The target, a DUF4258 domain-containing protein from Phycisphaerae: MRGMDAKARRALRTIRGCVRSERYIVLPHFTQQMDRRGLFWPDVLAVLDDPAEVKAQGFDRFSRRKWILTGTAADGLGVEIVCVLDVDERGEVTVFITIY

The starting binder, a nanobody (VHH): QVQLQESGGGLVQAGGSLRLSCAKSGRSFFVSSMGWFRQAPGKEREFVAAITASDGNTNYADSVKGRFTILRDKGMNTAYLQMNSLEPEDTAVYYCAALIFPRGTLVLEEFWGQGTQVTVSS

The site spanned several target strands and their adjoining loops. At one end, target Phe62 sat among binder Ser33, Phe37, Ala50, Ala97, Leu99 and Glu110, and Glu110 also formed a salt bridge with target Arg61. The binder's CDR2 lay against target Ser63, Arg64 and Val87. At the other end, CDR1 and CDR3 met the largely acidic target stretch from Asp86 to Glu89, with CDR3 also reaching target Arg23, Ile25 and Val93.

All structures and binding effects described here were computed, not measured. Residues are numbered sequentially along each chain, not by an antibody scheme. Each mutant was made from the working design, the best one up to that point, and compared with it.

The Ser33Leu, Leu106Tyr mutant's predicted grip on the target was far looser than the starting design's. Binder Ser33 had rested against target Phe62, and binder Leu106 against target Arg23 and Val93. The mutant could not be placed reliably, so its contacts were unknown. Both replacements added bulk, and either may have crowded its site.

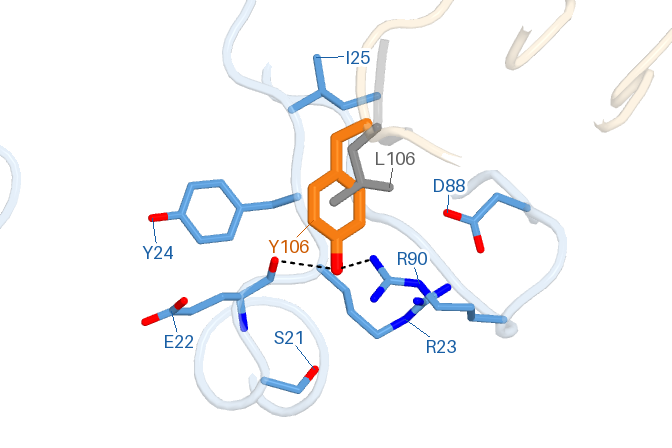
Leu106Tyr near target Arg23, Tyr24 and Ile25, with the old side chain in gray, the new one in orange and target residues in blue. Throughout, dashed lines are the polar contacts of just the one model drawn; a bond that most other predictions lack is treated as absent in the text.

Against the target, Phe30His, Ser33Thr and Thr105Asn made for a worse predicted binder. Binder Phe30 had covered target Val87, Asp88 and Glu89, whereas binder Thr105 only grazed target Asp88. No dependable structure emerged. A more polar ring at position 30 or a branched side chain beside target Phe62 could have been responsible.

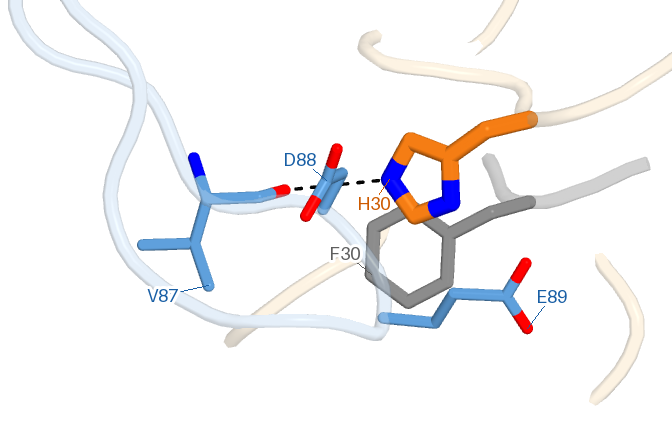
Phe30His beside target Val87, Asp88 and Glu89.

In the presence of Leu99Asp, Phe101Met and Thr105Gly, modeled binding appeared greatly diminished. Binder Leu99 had packed against target Phe62 and Arg64, and binder Phe101 against target Ile25, Asp86 and Asp88. The new arrangement was uncertain, but placing a charge beside the target's aromatic ring and trading a flat side chain for a flexible one were both plausible costs.

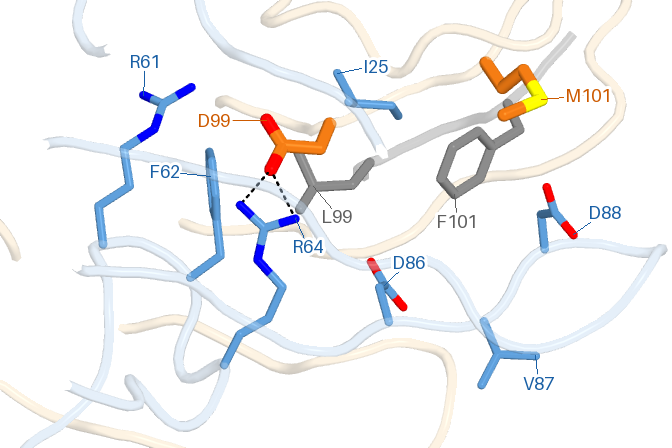
Phe101Met and Leu99Asp with target Ile25, Phe62, Arg64 and Asp86.

With the working design as the baseline, Ser33Ala, Thr52Ser and Arg103Ser sharply lowered predicted affinity. Binder Arg103 had formed a salt bridge with target Glu89, which serine could not reproduce. The other mutations trimmed side chains that had touched target Phe62, Ser63 and Arg64. No trustworthy pose was found, and the effects could not be separated.

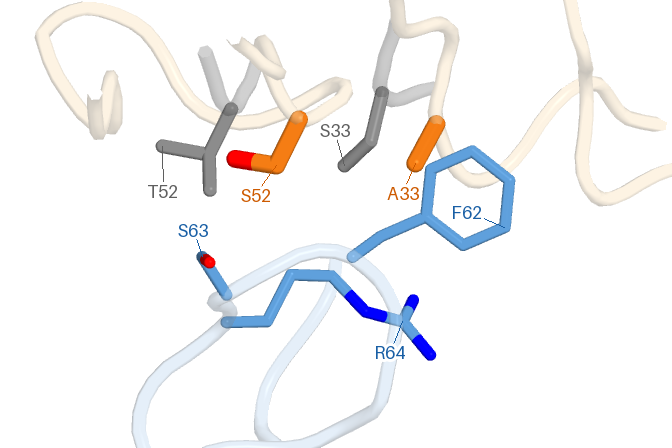
Thr52Ser and Ser33Ala next to target Phe62, Ser63 and Arg64.

When Ala98Gly and Leu99Glu were modeled, the complex was strongly destabilized, and its geometry was left unresolved. Binder Ala98 had only brushed target Phe62, making the loss of Leu99 the likelier cause, although glycine might also have loosened CDR3. As with aspartate, any attraction to target Arg64 apparently failed to compensate.

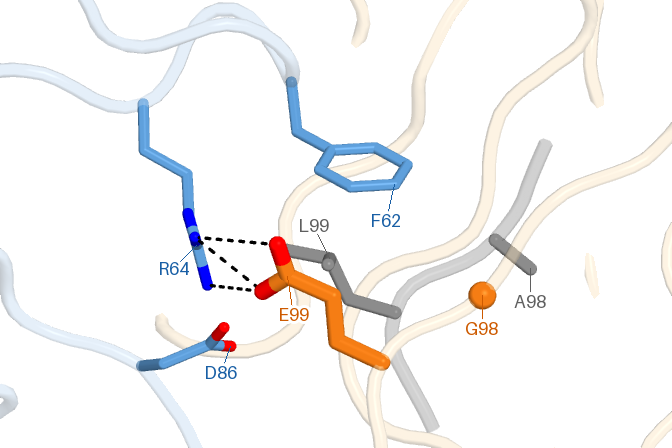
Leu99Glu and Ala98Gly with target Phe62, Arg64 and Asp86.

The Leu99Phe, Glu110Leu mutant's computed hold on the target was much weaker than before, with no reliable placement. Both original side chains had bordered target Phe62. Leucine could not keep the salt bridge to target Arg61, and phenylalanine may have been too large for position 99. Simply adding hydrophobic surface here did not seem to help.

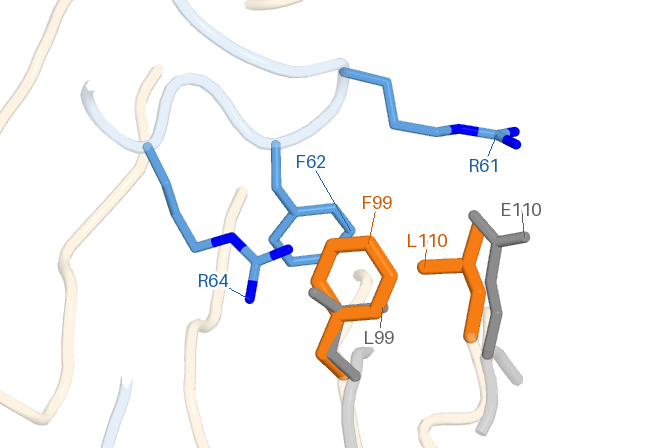
Leu99Phe and Glu110Leu around target Arg61, Phe62 and Arg64.

Ser54Gly with Ala98Asn made for a poorer binder in the prediction. Glycine removed the side chain that had leaned on target Val87, while asparagine put a larger, polar group at the base of CDR3, near target Phe62. The model was too uncertain to show which mattered.

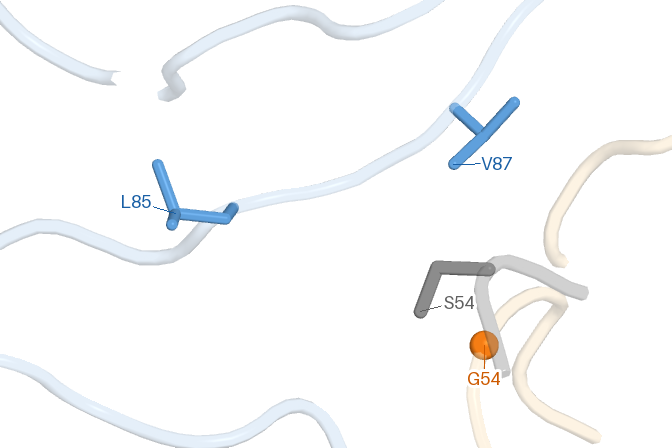
Ser54Gly near target Leu85 and Val87.

In the presence of Thr52Asn and Ser54Tyr, predicted binding appeared enhanced. Binder Asn52 kept the packing against target Ser63 and Arg64 and added a hydrogen bond to the Ser63 backbone. Where serine had touched target Val87, binder Tyr54 lay across target Leu85, Asp86 and Glu92 and hydrogen-bonded to that glutamate. Binder Asn59 also gained a hydrogen bond to target Ser63. The longer side chains probably reached partners the shorter ones could not, though neither was tested alone. Both entered the working design.

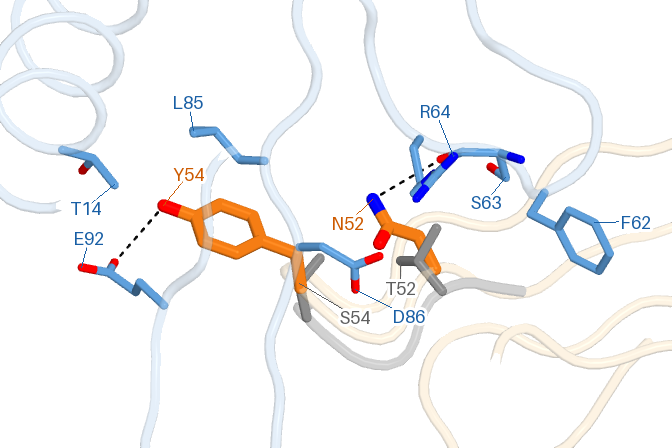
Thr52Asn and Ser54Tyr with target Ser63, Arg64, Leu85, Asp86 and Glu92.

Relative to the new working design, Arg103Lys and Leu106Glu greatly lowered expected affinity. Lysine kept the positive charge but made no lasting target contact, so the salt bridge to target Glu89 was gone. Binder Leu106 had packed against target Arg23, Ile25 and Val93, whereas glutamate merely skimmed target Ile25 and Arg90. Binder Leu99 also lost contact with target Arg64. This suggested a need for arginine's reach, leucine's nonpolar surface, or both.

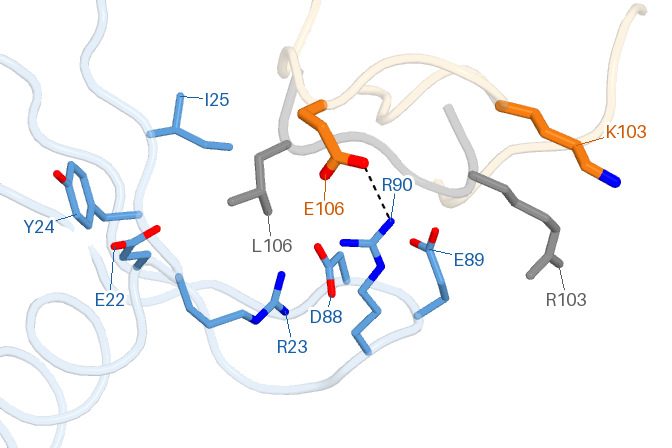
Leu106Glu and Arg103Lys with target Arg23, Ile25, Glu89 and Arg90.

When Phe30Asn, Tyr54Asn and Ala98Leu were modeled, the complex was severely destabilized. Binder Asn30 touched target Glu89 but no longer Asp88. Binder Asn54 exchanged tyrosine's contacts for a hydrogen bond to the target Val87 backbone and packing against target Asp88, while binder Leu98 found no steady partner. The bridge from binder Arg103 to target Glu89 also broke, along with CDR2 contacts to target Ser63 and Arg64, which suggested a wider shift.

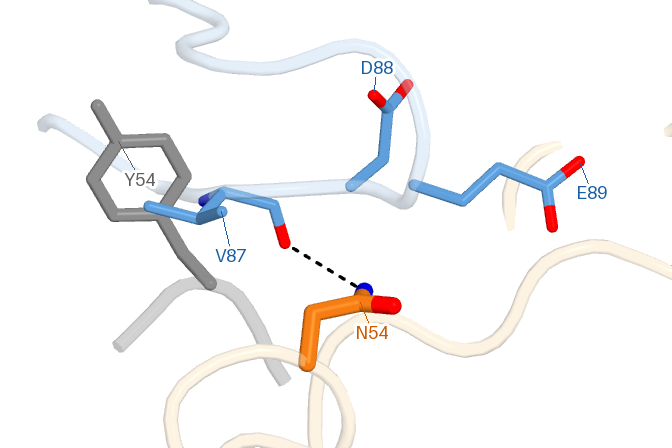
Tyr54Asn near target Val87, Asp88 and Glu89, with the old binder laid onto the new pose.

The Tyr54Trp, Asn57Leu mutant's predicted grip was far looser than the working design's. Tryptophan still covered target Leu85 and Asp86 but, lacking tyrosine's hydroxyl, made no bond to target Glu92. Binder Leu57 kept a backbone hydrogen bond to target Ser63, yet lost asparagine's side-chain bond to it and the packing against target Phe59. Binder Asn59 let go of target Ser63 too. Nonpolar bulk seemingly did not offset these losses.

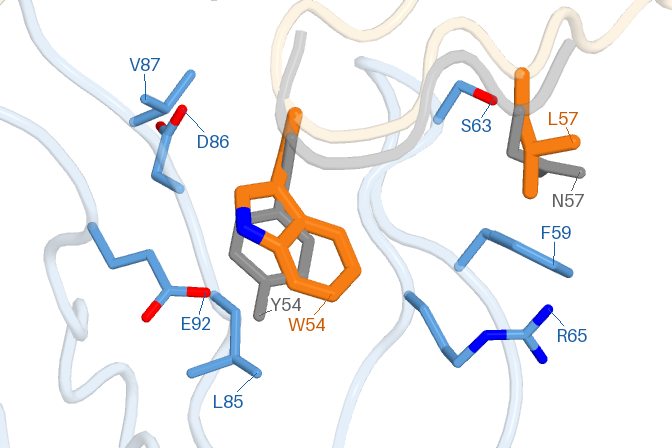
Tyr54Trp and Asn57Leu with target Phe59, Ser63, Leu85 and Glu92.

Against the target, Leu99Tyr and Glu110Thr made for a much worse computed binder, without a credible pose. Like the earlier mutant at these positions, it put a ring beside target Phe62 and removed the acid that paired with target Arg61. Crowding and the lost salt bridge both remained possible explanations.

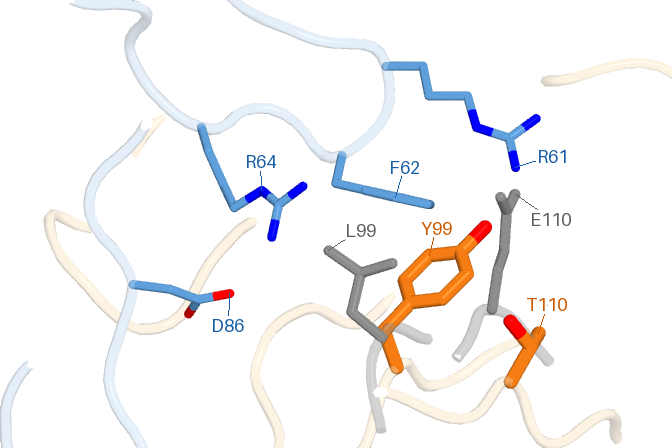
Leu99Tyr and Glu110Thr beside target Arg61, Phe62 and Arg64.

With Ser32Tyr, Tyr54Phe and Phe101Ile present, modeled binding appeared sharply diminished, and the new contacts could not be established. Binder Ser32 had hydrogen-bonded to target Asp86, in a space that tyrosine may have overfilled. Phenylalanine at 54 had no hydroxyl for target Glu92, and isoleucine at 101 offered target Ile25 a smaller, branched surface.

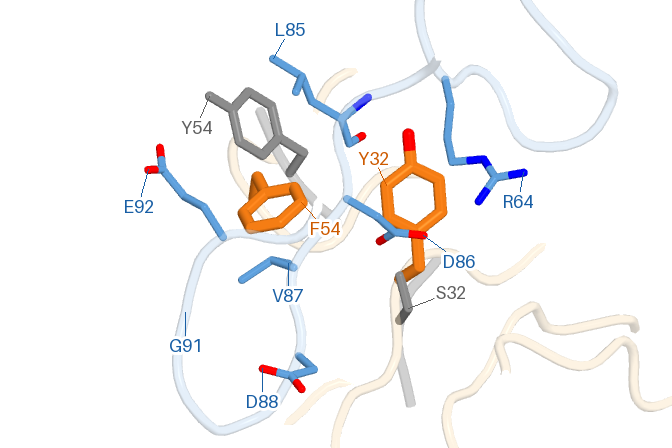
Tyr54Phe and Ser32Tyr near target Asp86, Val87 and Glu92, with the mutant laid onto the earlier design's pose.

Compared with the working design, Tyr54Arg and Ala97Lys lowered predicted affinity by a wide margin. Arginine might in principle have paired with target Glu92, but there was no dependable structure to show it. Binder Ala97 had lined the space around target Phe62, where a long, charged lysine was probably hard to accommodate.

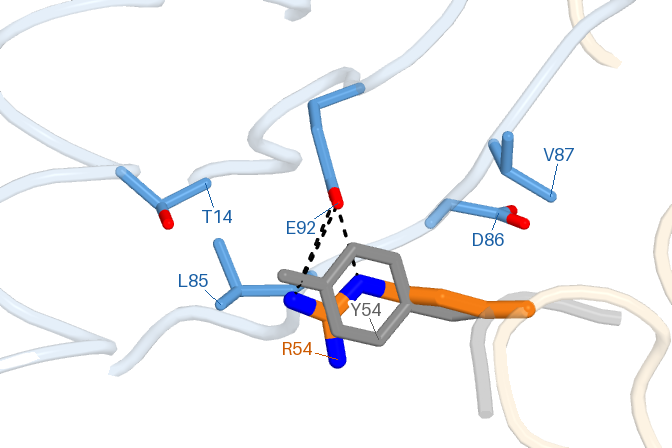
Tyr54Arg with target Thr14, Leu85, Asp86 and Glu92.

When Ser28Thr, Ala53Gly and Asn57Phe were modeled, the complex was stabilized. Binder position 28 still had no steady target contact, and position 53 still only grazed target Val87. Binder Phe57 gave up asparagine's side-chain hydrogen bond to target Ser63 but kept the backbone bond and the packing against target Phe59. Binder Asn59 gained a backbone hydrogen bond to target Ser63. Contact between aromatic rings may have helped, since leucine at 57 had not held target Phe59, but no mutation was isolated. All three were carried forward.

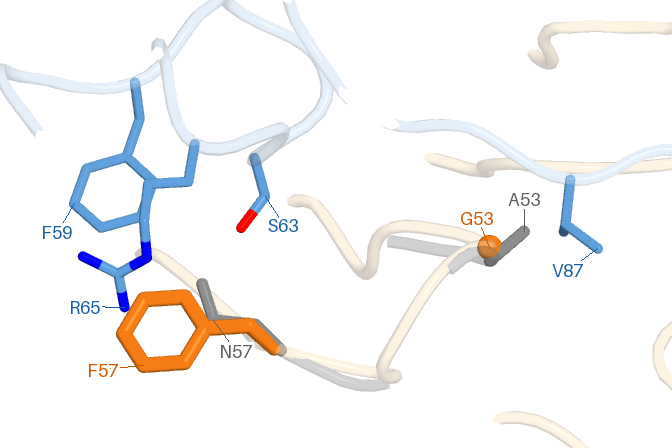
Asn57Phe and Ala53Gly with target Phe59, Ser63 and Val87.

The Asn59Gly, Ile100Val mutant's computed grip was tighter than before. Binder Gly59 kept the backbone hydrogen bond to target Ser63 while shedding asparagine's side-chain contacts with target Phe59 and Ser63. Binder position 100 had no steady target contact before or after. Elsewhere, binder Ser32 gained a hydrogen bond to the target Val87 backbone. The local contacts did not explain the gain, which may have reflected a small adjustment of the loops. Both mutations joined the working design.

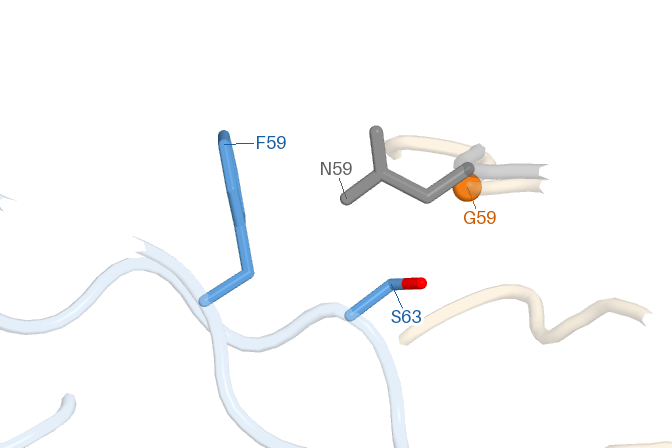
Asn59Gly beside target Phe59 and Ser63.

Ala97Arg with Leu108His made for a far worse predicted binder, whose position on the target was unclear. Arginine, like lysine earlier, brought length and charge to a spot where alanine had fitted against target Phe62. Binder Leu108 had only lightly touched target Ile25, Arg64, Asp86 and Val95, though a cost from histidine could not be excluded.

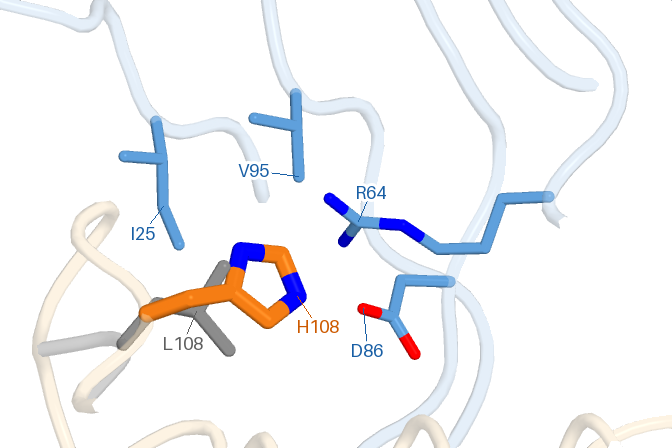
Leu108His near target Ile25, Arg64, Asp86 and Val95, with the mutant laid onto the earlier design's pose.

In the presence of Ser32Leu, Tyr54Gly and Phe101Leu, predicted binding appeared greatly diminished, and no reliable complex was obtained. Binder Ser32 had hydrogen-bonded to target Asp86 and Val87, and binder Tyr54 to target Glu92, but neither replacement had a polar side chain. Leucine at 101 also removed the ring lying on target Ile25, Asp86 and Asp88. Together, the mutations probably stripped much of the hold on this side of the site.

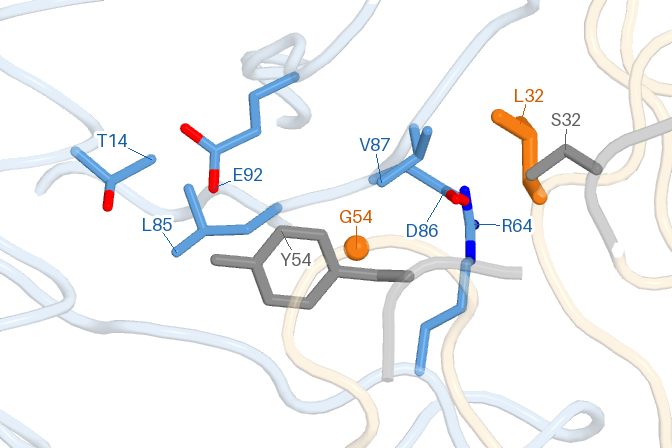
Tyr54Gly and Ser32Leu with target Leu85, Asp86, Val87 and Glu92.

The best design overall: QVQLQESGGGLVQAGGSLRLSCAKSGRTFFVSSMGWFRQAPGKEREFVAAINGYDGFTGYADSVKGRFTILRDKGMNTAYLQMNSLEPEDTAVYYCAALVFPRGTLVLEEFWGQGTQVTVSS

It carried Ser28Thr, Thr52Asn, Ala53Gly, Ser54Tyr, Asn57Phe, Asn59Gly and Ile100Val. It was predicted to bind far better than the starting nanobody, and its interface was modeled with confidence.

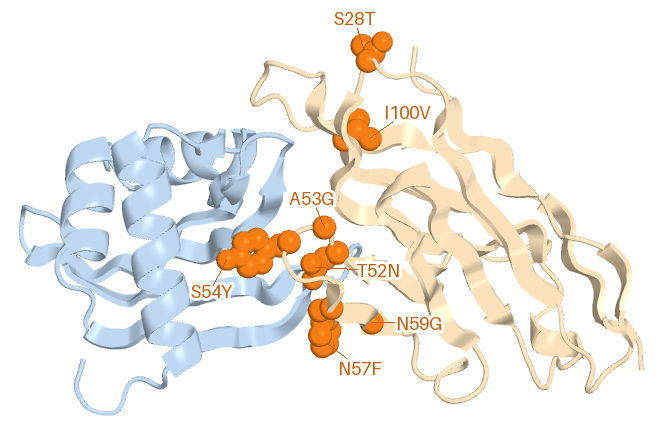
The whole final complex, with the target in pale blue, the binder in pale orange and side chains that differ from the start as orange spheres.

For this target, the predictions favored a snug enclosure for target Phe62, built from small binder side chains at 33, 50 and 97, together with Phe37 and Leu99. They also favored keeping binder Glu110 opposite target Arg61 and binder Arg103 opposite target Glu89. Along the target's Asp86 to Glu89 stretch, the preferred binder had rings at 30 and 101 and a small hydrogen-bonding serine at 32, with Leu106 covering target Arg23 and Val93 nearby.

Every predicted gain included a change in CDR2. The favored combination was binder Asn52 and the Gly59 backbone hydrogen-bonding to target Ser63, binder Phe57 against target Phe59, and binder Tyr54, which offered a ring to target Leu85 and Asp86 and a hydroxyl to target Glu92. Because mutations always came in groups, these preferences at single positions remained inferences. On that evidence, the predictions argued against acidic or aromatic residues at binder position 99, long basic ones at 97, bulk at 32 or 33, and replacements that gave up either salt bridge or the hydrogen bond to target Glu92.